Scientist: The target is an NlpC/P60 domain-containing protein from Hyphomicrobiales: MRPTPFITYSMIRGFHDNTVSMEAGVRDLSRSPIEIPPQFWGVRYKGEHLPGARGVRGVEGGANCQQYAYSILRHFGFEVPDFRSSNLWDETAHTAVSKDMKPLDLVLLNGEPRSFGAHVGLSLGQRLVLHLSRRIGFPTIETLEQMQSRDEYRFLIGFKTVLVRREQR

The starting minibinder is: MSKEVKEIEKILKKIRELVEELKEVKANGDDPKKEDKLIGKIWYNFFRLLVKLVEYTDKIDKEDFDKLIDEANELQAEADQ

Backbone model:
């Protein structure tokens, strides 16, 4: 198997330089990746803990890939209805398709070139995806390239930006 | 050794300890809850490591920075075993 580095200098430099270019003239300002709180790291994969499942709250007791990603977005104040893979890609009232993989965008991958049944991860920026999968069983960070090297994720369906924060009071 | 390098090496040491504990638990077998907990702690600490590497990008010599990155990637490969 070919080793794939988890962290590269160019990835780290990309985070740093992106922050500087967003704030013209500020050279010492370093912005970290979006900080994901500790409660989102020890989450067990649980397929029946899907969006809208009865009695499921956040990531308590485990989550599937979608419930995990949506729970993080809700933590950051985004309004994310309980979309399933059957309607997330086509929905447009709360999300928009994005050409770029921005921090906190939803990342959809599939073993087939269609959105139905897609795996859902959360972008951390710099092509890093935070996701919870059945195969691994716990949250991990992988590059988009690492994920797509596997048949089950070989098709990048695309990215979705969650639009709405103001509807959360 | 700079303060920033020492801080990052402390996180790497924590990850090393967790990876070694995971290997022992896997070798003993039949404690999937403990394996799961250790995996979660390992990935949380890799995330902390990433945050600090970004924070200290311009405060660590390139040579030391590359060494720290190499160590992190070696640990991640071991954790996947």
């Amino acid at each position: 198997m070919r080793p794939t580095p988890f962290i590269t200098y160019s990835m780290i430099r990309g985070f740093h330089d992106n922050t500087v270019s967003m704030e013209a003239g500020v050279r010492d300002l370093s912005r970290s990746p979006i900080e994901i709180p500790p409660q989102f790291w020890g989450v067990r994969y649980k397929g029946e803990h899907l969006p809208g499942a009865r009695g499921v709250r956040g990531v308590e007791g485990g989550a599937n890939c979608q419930q995990y990603a949506y729970s993080i977005l809700r933590h950051f104040g985004f309004e994310v209805p309980d979309f399933r893979s059957s309607n997330l890609w086509d929905e447009t009232a709360h999300t928009a398709v994005s050409k770029d993989m921005k921090p906190l965008d939803l990342v959809l991958l599939n073993g087939e070139p269609r959105s139905f049944g897609a795996h859902v991860g959360l972008s951390l920026g710099q092509r890093l995806v935070l996701h919870l999968s059945r195969r691994i069983g716990f949250p991990t960070i992988e590059t988009l390239e690492q994920m797509q090297s596997r048949d089950e994720y070989r098709f990048l369906i695309g990215f979705k930006t969650v639009l709405v924060r103001r509807e959360q009071r | 050794m700079s303060k920033e390098v020492k801080e990052i090496e402390k996180i790497l040491k924590k990850i090393r300890e967790l990876v070694e504990e995971l290997k022992e638990v896997k070798a003993n077998g039949d404690d999937p809850k403990k394996e799961d907990k250790l995996i979660g702690k390992i990935w949380y600490n890799f995330f902390r490591l990433l945050v600090k590497l970004v924070e200290y990008t311009d405060k660590i010599d390139k040579e030391d920075f590359d060494k720290l990155i190499d160590e992190a990637n070696e640990l991640q490969a071991e954790a996947d075993q």

All structures and binding effects here are computed predictions, not measurements.

Does the N73F mutant bind more tightly than the starting design?

Colleague: No, about as tightly, by prediction. In binder helix 3, Asn73 touches target Pro5 and hydrogen-bonds to the backbone of Phe6 and Ile7. Phenylalanine cannot make those bonds and, in a shifted pose, lies against target Ile7, Thr8, Tyr9 and Ile12. New packing may offset lost polar contacts. The starting design remains the parent.

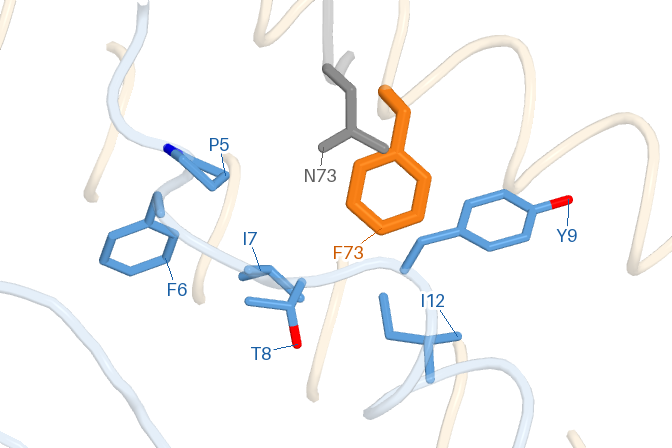
N73F near target Phe6, Ile7 and Tyr9, with the old side chain gray, the new one orange and target residues blue. In every panel, a dashed line is a polar contact in that particular model; the text goes by what most predictions agree on, which may be fewer bonds.

Scientist: Is W43S worse at binding than the parent?

Colleague: No, it is predicted to be equivalent. Trp43, in binder helix 2, rests against target Phe6, Trp41, Thr140 and Ile141, whereas serine hardly reaches the surface. The large ring appears dispensable.

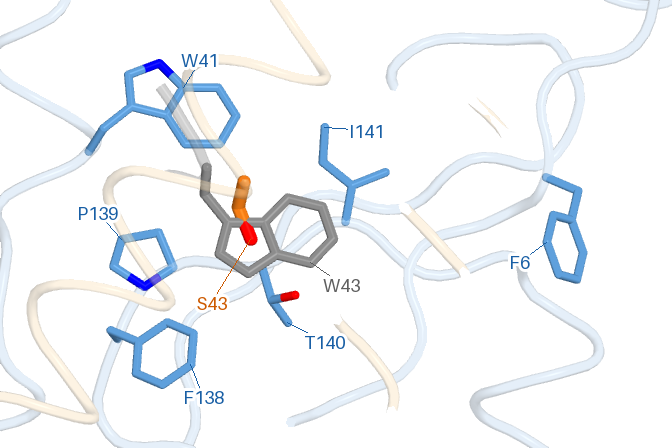
W43S beside target Phe6, Trp41 and Ile141.

Scientist: Does V54I weaken or strengthen the grip?

Colleague: Neither, the modeled grip is essentially unchanged. Both side chains reach from helix 2 to target Ile12 and Phe15, and isoleucine simply trades target Pro33 for His16.

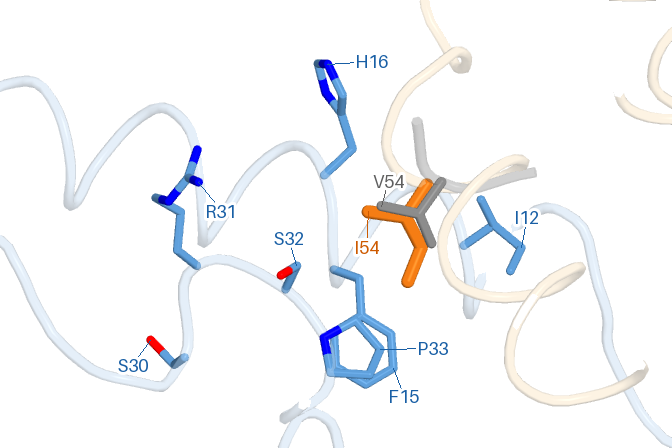
V54I near target Ile12, Phe15, His16 and Pro33.

Scientist: What would you expect L53F to do to binding?

Colleague: Probably nothing. Phenylalanine at this helix 2 position meets target Ile7 and Ile12, just as leucine does, so the extra bulk finds no new partner.

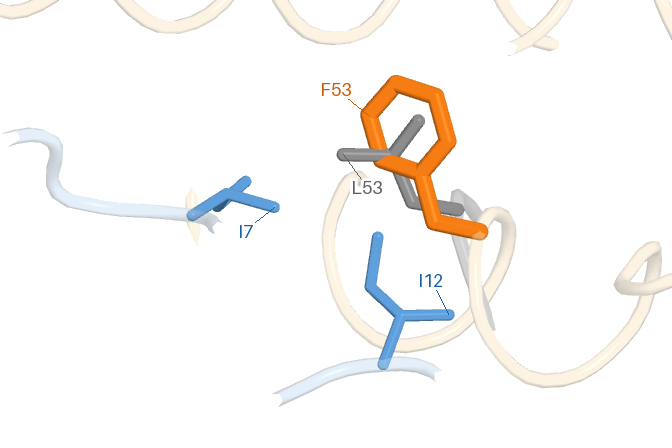
L53F beside target Ile7 and Ile12.

Scientist: Does V54S help or hurt?

Colleague: Neither, in the prediction. Serine keeps target Ile12 and Phe15, loses Pro33 and adds a backbone hydrogen bond with His16. Binder Leu50 gains contact with target Ile12 and Phe15, perhaps making up for the smaller, polar side chain.

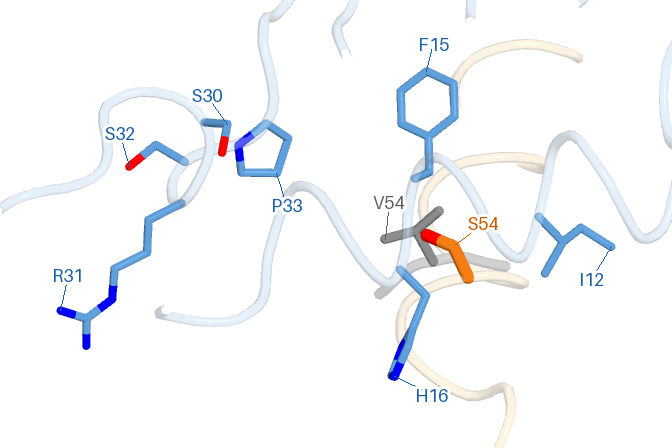
V54S near target Ile12, Phe15 and His16.

Scientist: Does F47R bind more tightly than the parent?

Colleague: No, it is predicted to bind far less tightly. Phe47, in binder helix 2, sits against target Glu35, Trp41 and Ile141. The arginine mutant cannot be placed reliably, so its contacts are unknown. A charge probably suits this largely nonpolar patch poorly, despite the nearby glutamate.

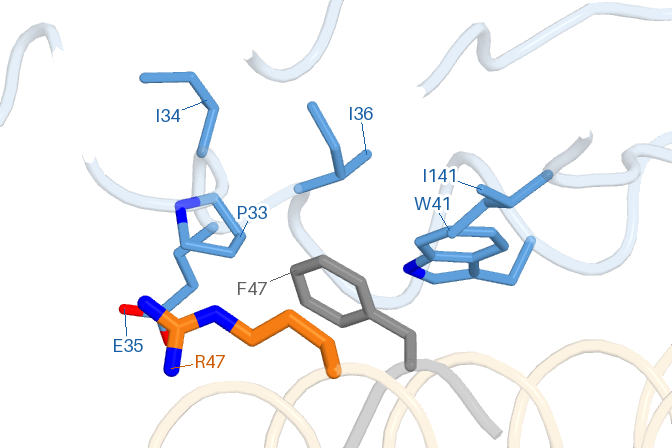
F47R with target Glu35, Trp41 and Ile141.

Scientist: Is N73E worse at binding than the parent?

Colleague: No, it is predicted to be better, and becomes the parent. The pose shifts, and glutamate leaves target Pro5, Phe6 and Ile7 for Tyr9 and Ser10, hydrogen-bonding to the serine's side chain and backbone. A carboxylate accepts such bonds well, but contacts also change elsewhere, so the gain may belong to the whole rearrangement.

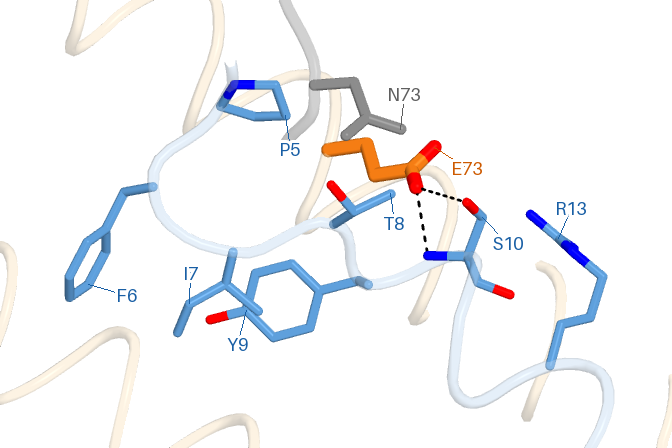
N73E near target Pro5, Tyr9 and Ser10.

Scientist: Does W43L weaken or strengthen the grip?

Colleague: It strengthens the predicted grip and is carried forward. In this parent, tryptophan contacts target Phe6, Trp41, Gly42, Phe138 and Pro139. Leucine keeps Trp41 and Phe138 and adds Pro5, while binder Glu73 gains a salt bridge to target Arg13. A compact hydrophobe may let the helices settle while keeping packing that serine lacks, although the serine mutant has a different parent.

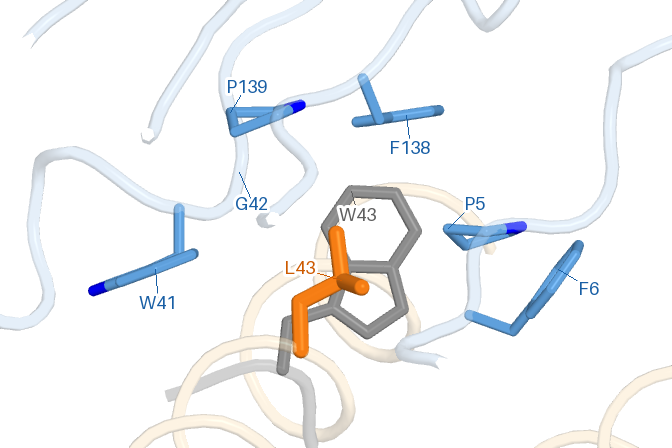
W43L among target Pro5, Trp41 and Phe138.

Scientist: What would you expect from F47K?

Colleague: Probably much weaker binding. The edit removes the ring lying against target Glu35, Ile36, Trp41 and Ile141, and no trustworthy arrangement emerges. As with arginine, a flexible cation seems a poor substitute for aromatic packing.

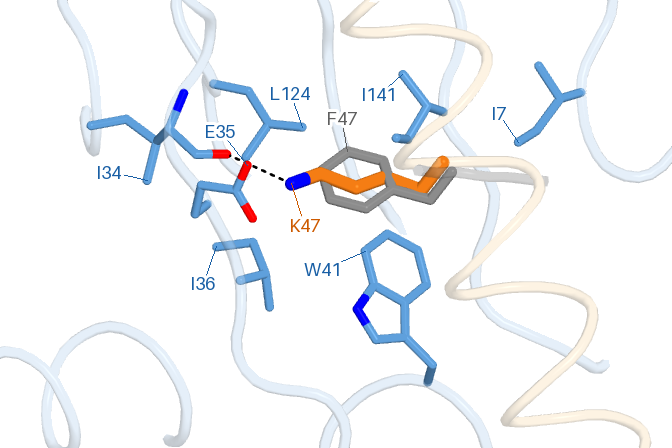
F47K with target Glu35, Ile36, Trp41 and Ile141.

Scientist: Does Q76L help or hurt?

Colleague: Neither, as modeled. Leucine in helix 3 keeps glutamine's contacts with target Ile7 and Tyr9, but loses Phe6 and the hydrogen bond to the Ile7 backbone. That bond appears not to be essential.

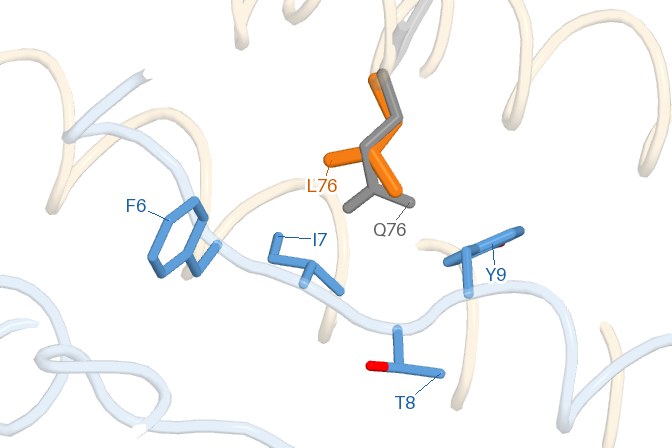
Q76L beside target Phe6, Ile7 and Tyr9.

Scientist: Does E73K bind more tightly than the parent?

Colleague: No, predicted binding is about the same, so glutamate stays. Lysine gives up the hydrogen bonds to target Ser10 and the salt bridge to Arg13, instead touching Tyr9 and making a backbone hydrogen bond with it. Tolerating a charge reversal suggests that glutamate's own bonds do not fully explain the benefit of N73E.

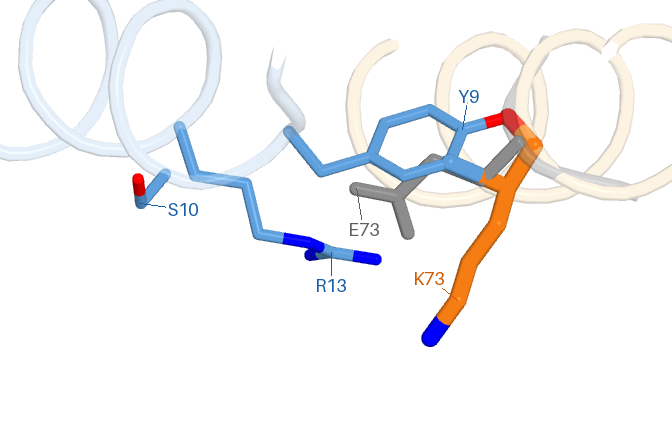
E73K near target Tyr9, Ser10 and Arg13.

Scientist: On the current parent, is V54I worse at binding?

Colleague: No, here it is predicted to be better, and it is kept. Valine and isoleucine both touch target Ile12, Phe15, Pro33 and Gln126, so the contacts do not explain the gain. Since the same edit is neutral in the starting design, the extra carbon may fit better after the pose shift.

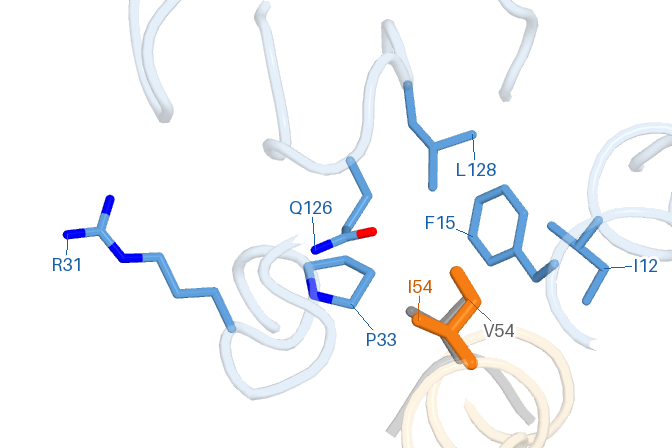
V54I among target Ile12, Phe15, Pro33 and Gln126.

Scientist: Does D80A weaken or strengthen the grip?

Colleague: Neither, the computed grip hardly changes. Asp80, at the end of binder helix 3, only grazes target Arg2, Pro3 and Thr4, and alanine just brushes Thr4. There seems little to lose.

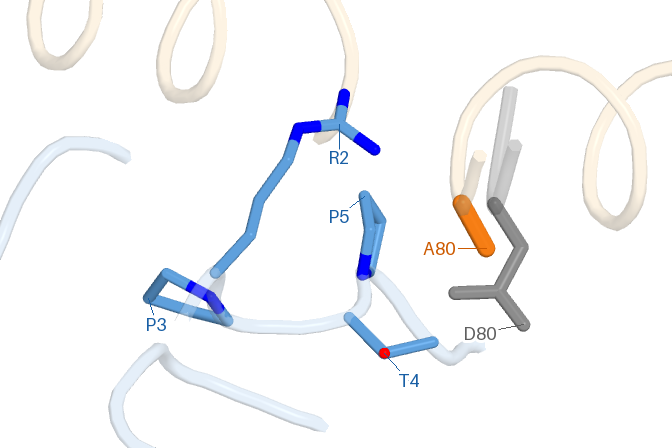
D80A near target Arg2, Pro3 and Thr4.

Scientist: What would you expect L49V to do?

Colleague: Probably strengthen binding, and this mutant becomes the parent. Either side chain reaches from helix 2 to target Tyr9. With valine, binder Phe46 gains target Ile7, although binder Asp66 loses its salt bridge to target Arg13 and binder Glu73 its bond to the target Ser10 backbone. The shorter side chain may allow closer nonpolar packing nearby.

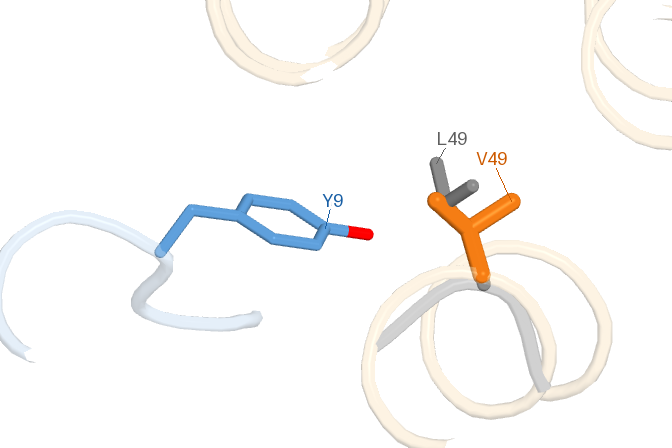
L49V beside target Tyr9.

Scientist: Does L50F help or hurt?

Colleague: It hurts predicted binding. Leu50, in binder helix 2, nestles among target Ile7, Tyr9, Ile12 and Ile141. Phenylalanine exchanges Ile141 for Met11 and Leu128, and binder Phe46 loses target Ile7. The rigid ring may be too bulky to preserve the surrounding fit.

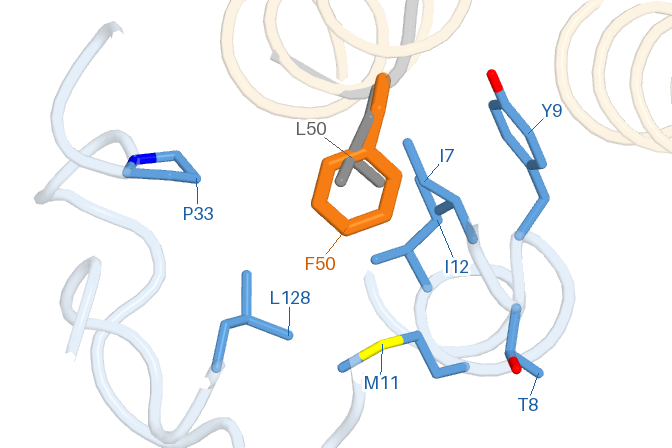
L50F among target Ile7, Tyr9, Met11, Ile12 and Leu128.

Scientist: Does D36F bind more tightly than the parent?

Colleague: No, far less tightly, by prediction. Asp36, in binder helix 2, touches target Phe138 and forms a salt bridge with Arg44. Phenylalanine touches both and adds target Gly42 and Val43, but cannot pair with the charge. Binder Glu73 also loses its bridge to target Arg13. The added packing apparently cannot make up for these losses.

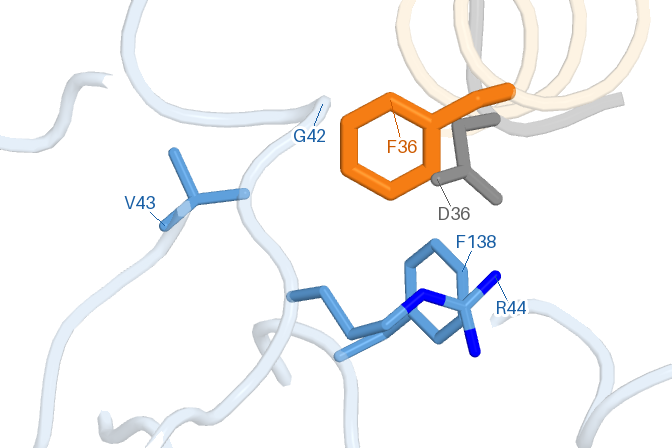
D36F beside target Gly42, Val43, Arg44 and Phe138.

Scientist: Which design is best overall?

Colleague: W43L/L49V/V54I/N73E, which is predicted to bind far better than the start: MSKEVKEIEKILKKIRELVEELKEVKANGDDPKKEDKLIGKILYNFFRVLVKLIEYTDKIDKEDFDKLIDEAEELQAEADQ

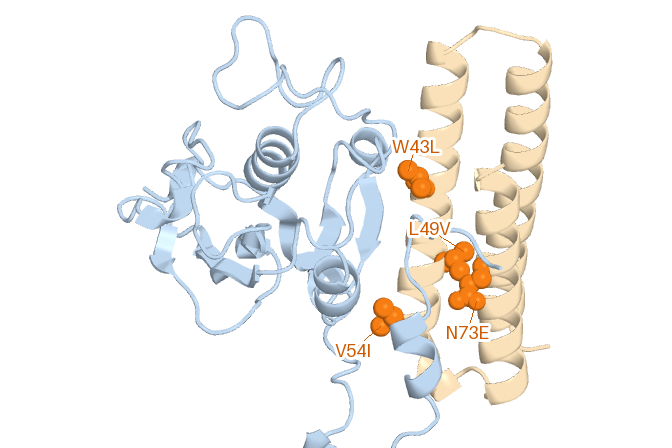
The final complex, with the target pale blue, the binder pale orange and the W43L/L49V/V54I/N73E side chains as orange spheres.

Scientist: What does this target want from a binder?

Colleague: The predictions favor a nonpolar face on helix 2 with a charge pair at one end. Binder Phe47 against target Ile36, Trp41 and Ile141, and binder Asp36 opposite target Arg44, appear to matter most. Around them, aliphatic side chains are favored: binder Leu43 on target Trp41 and Phe138, binder Val49 and Leu50 on target Tyr9, and binder Ile54 on target Ile12 and Phe15.

Helix 3 is more tolerant. Glutamate is favored over asparagine at 73, though lysine does about as well in a later parent, and 76 and 80 accept nonpolar replacements. The predictions argue against a positive charge at binder position 47, a bulky ring at 50, and trading the acid at 36 for an aromatic side chain.